The target is a copper-binding protein from Chromatiaceae, with the sequence: MKIRPASLTLASAIALASAGLSPVALAELRDVPVTGAAVTTELTGTVEVVNLDKRMLTIRTPEGEFVVLHVPDEVTRLDEVKIGNTLNVSKTEAVLIDLQKGSDAGTVGMTKEREVARDPGAKPAGAIVDTLTLYGKIEAVDREAATVTVRGPNRTLVFTVEDQALLDSVAPGDGVVATYITAIDGFVTFE

The starting design is a minibinder of 63 residues: QSDEEDEKLIKELTELLREMMKNPKNFIKMYRKNKSLFRKTQKIMEKILKKLKKILYEFFGVV

Here is the predicted structure of the unmutated complex.
Amino acid sequence: MKIRPASLTLASAIALASAGLSPVALAELRDVPVTGAAVTTELTGTVEVVNLDKRMLTIRTPEGEFVVLHVPDEVTRLDEVKIGNTLNVSKTEAVLIDLQKGSDAGTVGMTKEREVARDPGAKPAGAIVDTLTLYGKIEAVDREAATVTVRGPNRTLVFTVEDQALLDSVAPGDGVVATYITAIDGFVTFE
Amino acid sequence: QSDEEDEKLIKELTELLREMMKNPKNFIKMYRKNKSLFRKTQKIMEKILKKLKKILYEFFGVV
């Protein structure tokens, strides 16, 4: 499934060329889309051990595997989780890469944010969402070489842009914004 | 599952992600409402996410 339409080619292929990086790093970045992706992993199990002092839960999955989970301090109702309860946890990782026109482009850098949601109910439920926002700036566009030079907080990289429409749409001073979210969503039921 | 169906699903998910990431406070609610779309696209998204995380690591030194 190879699979991006031309209009999604903002997403389909920025090939990455890094000044001062090995040819292997350049090759690895060749087909990366400019848009985004998200993946969710789910885990369900029966609580077998509760260690309140260390904030750890051991659950047994339906397949019979034992998984030890560390419970963050933001979970305020851990003492209400009992042996025999069912724990349902999902973890979502998401990345979105977007462009900002030069007039809207911010300073190169990064920011971090955490949100905590607690759902009311007979048993604990809630979510923790960590957001990392990364800001880069386009410093040069070489239309003949089909490359874009982007300055990030740690380094400057040169990207090969296979999509001509994307290459034509960008200019020095434009921003590149990458948002990375890690979200953990969990709830406990009686059984 | 045709290439055209996959392209439509990816476009739909990308638009959803833009909306979800503007409002981190509502991220979980919007994920829960759209689980079917996330499930339908998961294999494609695993490949894309792996590549995007590699870019973030190479470019920003994180993730």

The site is built mostly of target strands. One stretch, G36 to T40, offers small side chains and accessible backbone. Beside it lies a nonpolar surface that includes A94, V95, L96 and I181, and further along come L134, Y135 and the loop around P153. Charged residues such as E93, D98 and D185 dot the site. The binder lays two helices across this surface.

Every structure and every effect on binding described here is computed by scoring a predicted interface, and none is measured. Each candidate makes one substitution in the parent sequence, the best design so far, and is compared with it.

We begin with L17→N in the binder's first helix, where leucine rests against target G36, A37 and A38. The candidate is inferior by the score. Asparagine finds no stable contact, the binder shifts, and its M21 loses target A94, T179 and I181. Such small target residues probably need a nonpolar side chain to cover them, and a short amide does that poorly.

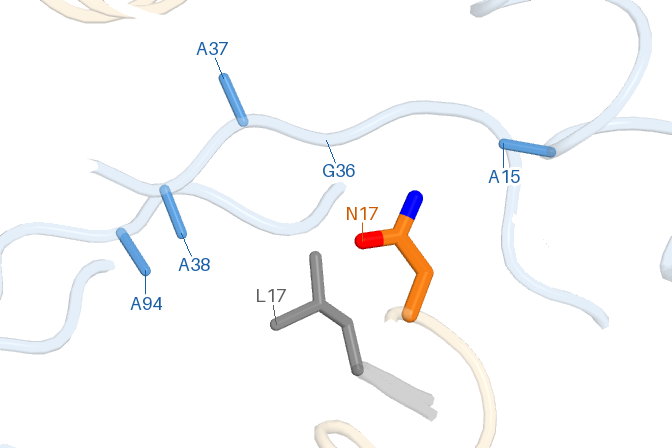
L17→N near target G36, A37 and A38, with the old side chain in gray, the new one in orange and target residues in blue. These views use one predicted model apiece and draw its polar contacts as dashes; the discussion ignores those that don't recur across predictions.

D3→I replaces an aspartate near the binder's N-terminus that has no lasting contact with the target. The score is essentially unchanged. Isoleucine makes no steady contact either, so its nonpolar surface apparently has nothing to bury itself against.

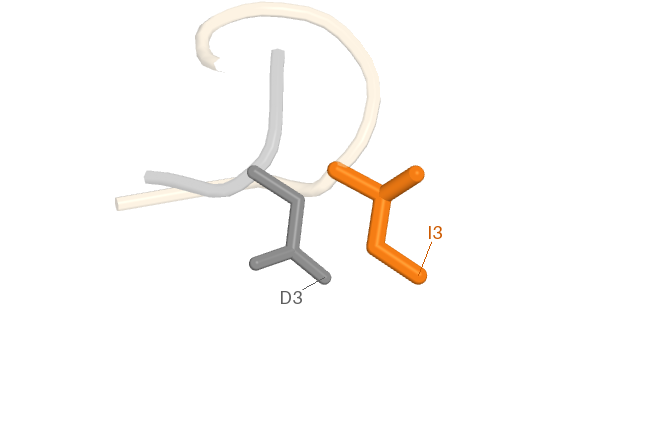
D3→I, with the old binder overlaid on the new pose and no target residue near enough to draw.

K11→E reverses a charge in the first helix, at a lysine with no regular partner on the target. This candidate is level with the parent sequence. The glutamate also stays unpaired. Elsewhere, binder K35 gains a salt bridge to target E42 while binder R32 loses one to target D119, a reminder that contacts can change far from a substitution with no net benefit.

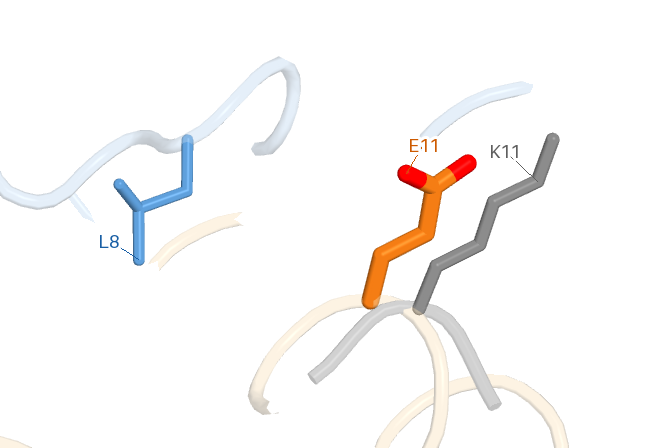
K11→E beside target L8.

In the second helix, K54→A shortens another lysine that holds no steady contact. By the score, the two sequences are comparable. Alanine is likewise unengaged, and although nearby binder E58 picks up a salt bridge to target R155, position 54 itself seems to contribute little.

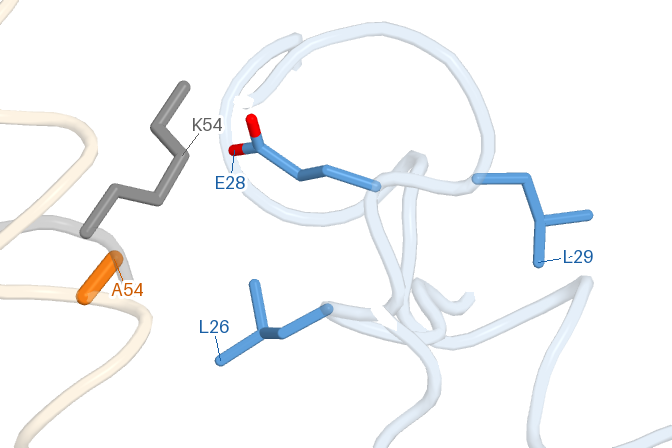
K54→A with target L26, E28 and L29.

F38→I exchanges an aromatic ring in the second helix, which lies on target A38, for a smaller branched side chain. The score hardly moves. Isoleucine only grazes target A38 and T40, which suggests that the ring's contact is a minor part of the predicted binding.

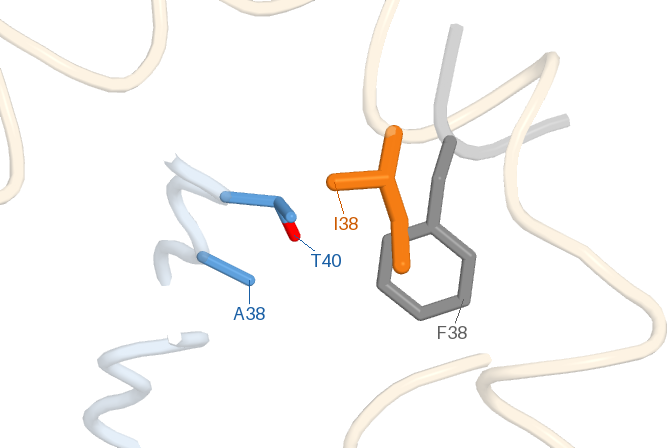
F38→I next to target A38 and T40.

D3→A returns to the unengaged N-terminal aspartate, this time leaving just a methyl group. The result is a tie. Alanine forms no lasting contact. With acidic, bulky nonpolar and small side chains all scoring alike, this position appears to lie outside the working interface.

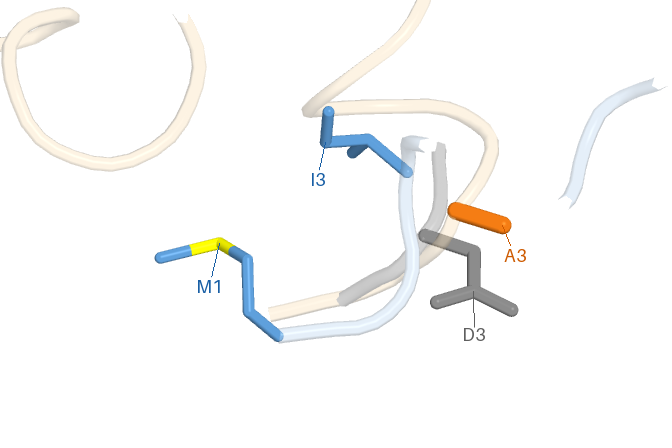
D3→A near target M1 and I3.

F60→Q alters the far end of the second helix, where phenylalanine packs against target L134, Y135 and P153 and has a backbone hydrogen bond to N154. By the score, this candidate is inferior. Glutamine keeps the hydrogen bond and L134 and reaches target M110, but gives up Y135 and P153. Binder F59, V62 and V63 each lose a contact too. The broad ring likely seats this end of the binder in a way that a flexible polar chain cannot, so F60 stays.

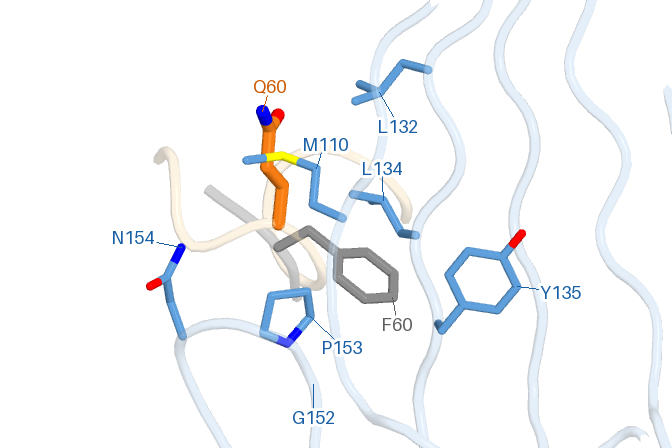
F60→Q among target M110, L134, Y135, P153 and N154.

L17→K puts a long, positively charged side chain in place of the leucine that covers target G36, A37 and A38. The candidate is far inferior by the score. Lysine touches G36 and hydrogen-bonds to its backbone, but leaves both alanines. As with asparagine, the pose moves and binder M21 loses target A94, T179 and I181. Both results suggest that nonpolar packing at position 17 helps hold the first helix in place, and that a new hydrogen bond does not make up for it.

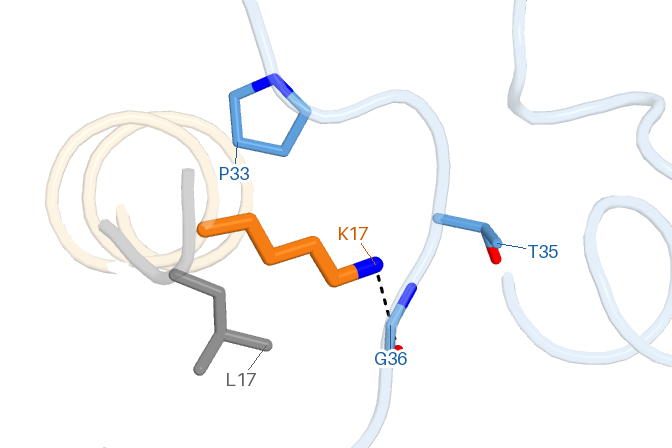
L17→K near target P33, T35 and G36, with the old binder overlaid on the new pose.

Next door, R18→M removes an arginine that leans on target L96 and forms a salt bridge with D98. The score shows no real difference. Methionine retains L96 and adds target V34, but cannot pair with the aspartate. The extra packing may offset the lost bridge, or an exposed ion pair may be worth little here.

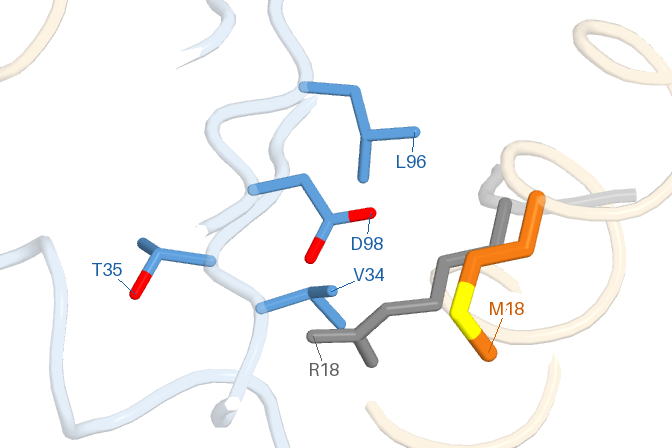
R18→M with target V34, L96 and D98.

L52→M changes a second-helix leucine that sits against target G36 and V95. This candidate scores on a par with the parent sequence. Methionine keeps V95 and trades G36 for target I97, so one nonpolar side chain seems to serve about as well as the other.

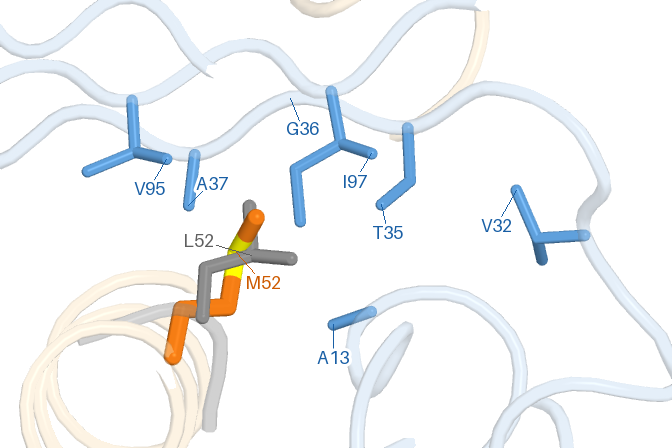
L52→M amid target G36, V95 and I97.

M45→K brings a charge to the middle of the second helix, where methionine packs on target A37. The score rates it inferior. Lysine still touches A37, but the binder is displaced: its L17 loses target A37 and A38, which binder L13 now touches, and its M21 loses target A94. Lysine has roughly the reach of methionine, so the likely problem is its charged tip beside a nonpolar patch.

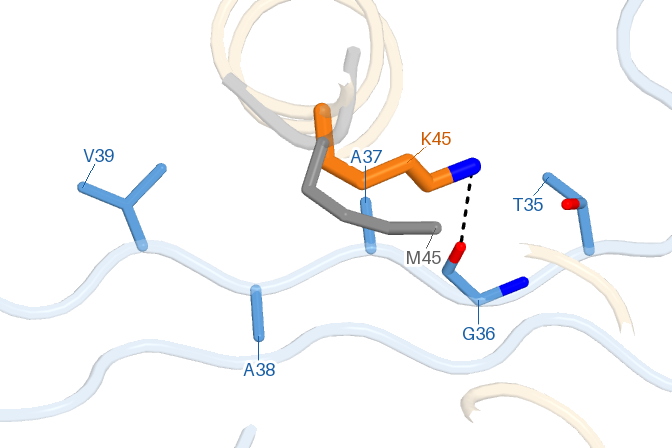
M45→K over the target strand from G36 to V39.

K35→V swaps a second-helix lysine with no steady target contact for a short, branched residue. The outcome is neutral. Valine does not engage the target either, and the rest of the interface is undisturbed. After all these comparisons, the parent sequence is still the starting design.

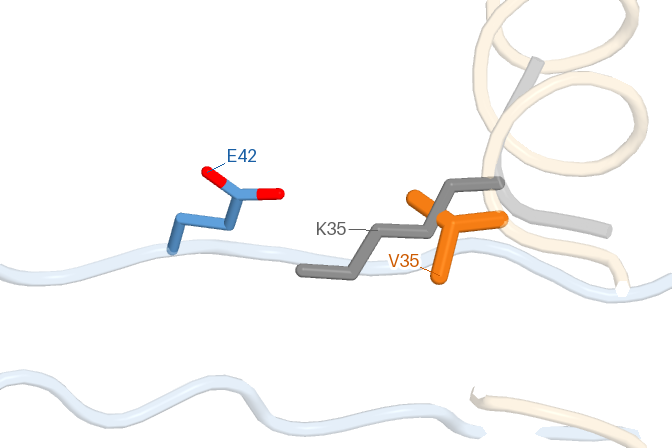
K35→V near target E42.

I28→T acts early in the second helix, where isoleucine touches target A127, V129 and the acidic D185. This candidate is superior by the score, and T28 enters the parent sequence. Threonine holds only the D185 contact, while binder K35 gains a salt bridge to target E42 and binder R32 loses its bridge to target D119. These contacts do not readily explain the gain. Possibly a smaller, more polar side chain is easier to accommodate beside a carboxylate, though no hydrogen bond is seen.

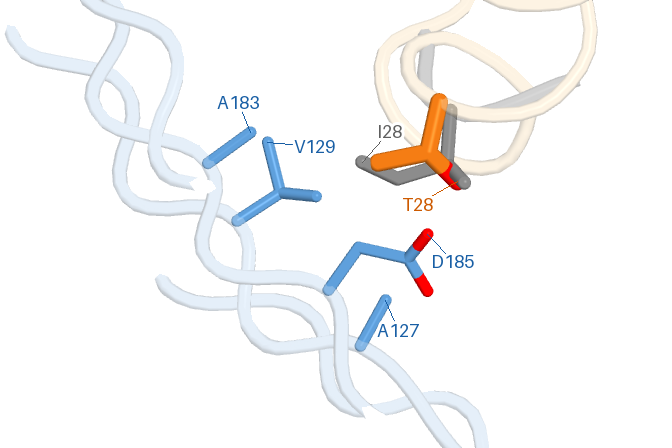
I28→T with target A127, V129, A183 and D185.

K53→Q neutralizes a second-helix lysine that forms a salt bridge with target E93. Against the updated parent sequence, it is inferior by the score. Glutamine hydrogen-bonds to target E93 and Y180, yet the pose shifts. The charge pairing probably helps position the helix in a way that neutral hydrogen bonds do not, and K53 is retained. Salt bridges need not be equally valuable, since the one at binder R18 could be exchanged for packing at no evident cost.

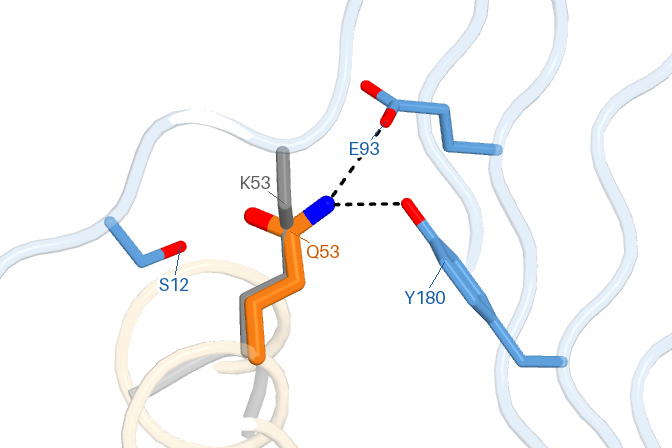
K53→Q facing target E93 and Y180.

Q42→N shortens by one methylene a second-helix glutamine that only brushes target T40. The score finds this candidate superior, so N42 is carried forward alongside T28. Asparagine hydrogen-bonds to the backbone of T40, and binder R39 takes over from K35 as the salt-bridge partner of target E42. The shorter amide plausibly sits at the right distance from the strand, with less flexibility to give up on binding.

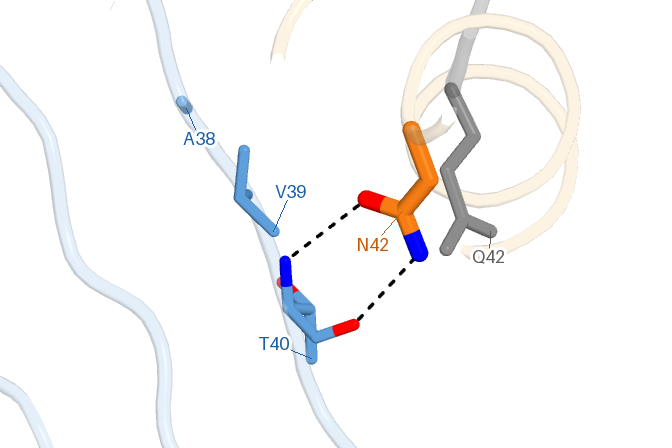
Q42→N beside target A38, V39 and T40.

I48→Y places a large aromatic residue in the second helix, where isoleucine contacts target A37. The candidate is superior by the score, and Y48 joins the parent sequence. Tyrosine leaves A37 and lies against P33 and V34 in the target loop leading into that strand. Aromatic rings pack well on proline, and the longer reach likely extends the interface while binder L17, M45 and L49 remain available to cover A37.

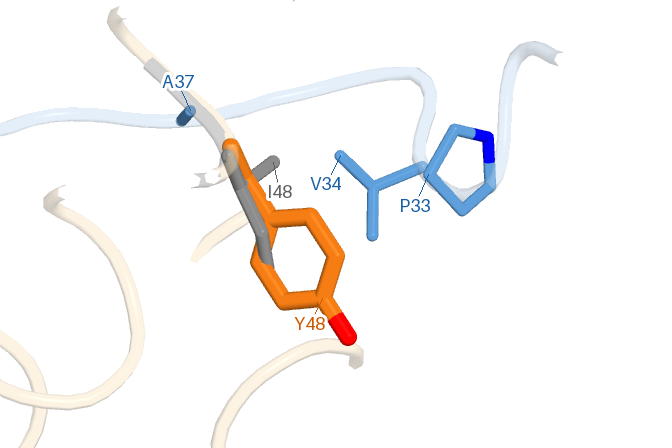
I48→Y with target P33, V34 and A37.

L52→M is now tested in a parent sequence carrying T28, N42 and Y48, in which the leucine touches only target V95. Once again the score is about the same. Methionine reaches target V34, T35 and I97 as well as V95, but wider contact does not guarantee stronger predicted binding. Its greater flexibility may cancel the benefit, and leucine stays.

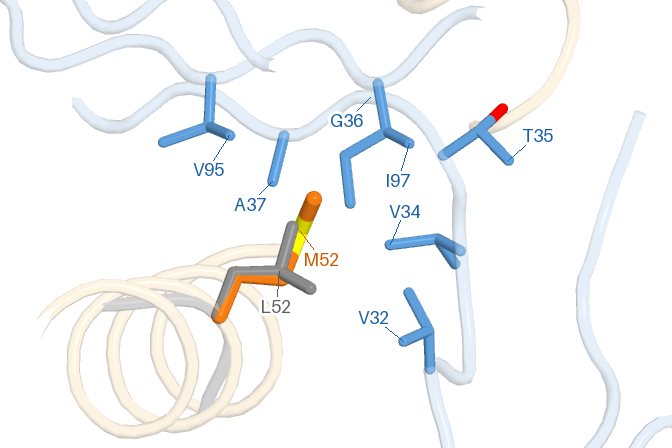
L52→M among target V34, T35, V95 and I97.

K51→R exchanges one basic residue for another in the second helix, where lysine now rests on target P33. The two are equivalent by the score. Arginine rests on the same proline and adds no salt bridge, so either long side chain seems able to supply this contact. The substitution is not kept.

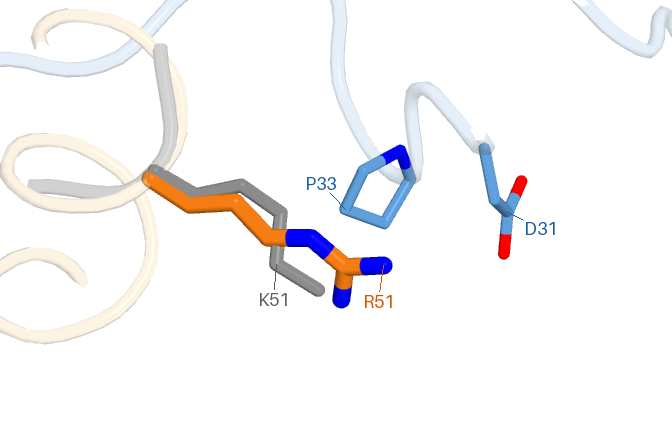
K51→R near target D31 and P33.

The best design overall combines I28→T, Q42→N and I48→Y. It is far superior to the starting design by the score, and its interface is predicted with confidence.

Its sequence is: QSDEEDEKLIKELTELLREMMKNPKNFTKMYRKNKSLFRKTNKIMEKYLKKLKKILYEFFGVV

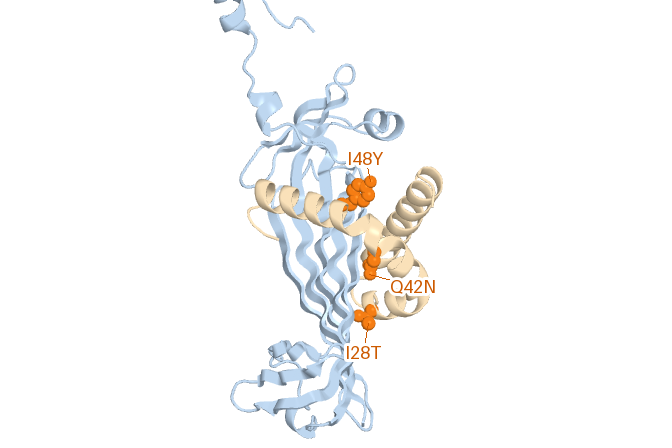
The whole final complex, with the target in pale blue, the binder in pale orange and the side chains that differ from the start as orange spheres.

For this target, the predictions favor nonpolar cover over G36, A37 and A38, supplied by binder L17 and M45, and an aromatic ring at binder position 60 against target L134, Y135 and P153. Binder M21, F27, L49, L56 and F59 also pack broadly in the model, though none was varied. Around this core, the predictions favor a positive charge at position 53 facing target E93, a short amide at 42 for the backbone of target T40, tyrosine at 48 against target P33 and V34, and threonine over isoleucine at 28 beside target D185.

The changes to avoid, as modelled, are polar or charged side chains at binder position 17, lysine at 45, loss of the ring at 60 and loss of the charge at 53. Binder positions 18, 38, 51 and 52 tolerate the alternatives tried, and substitutions at 3, 11, 35 and 54, where neither old nor new side chain holds the target, bring no predicted gain.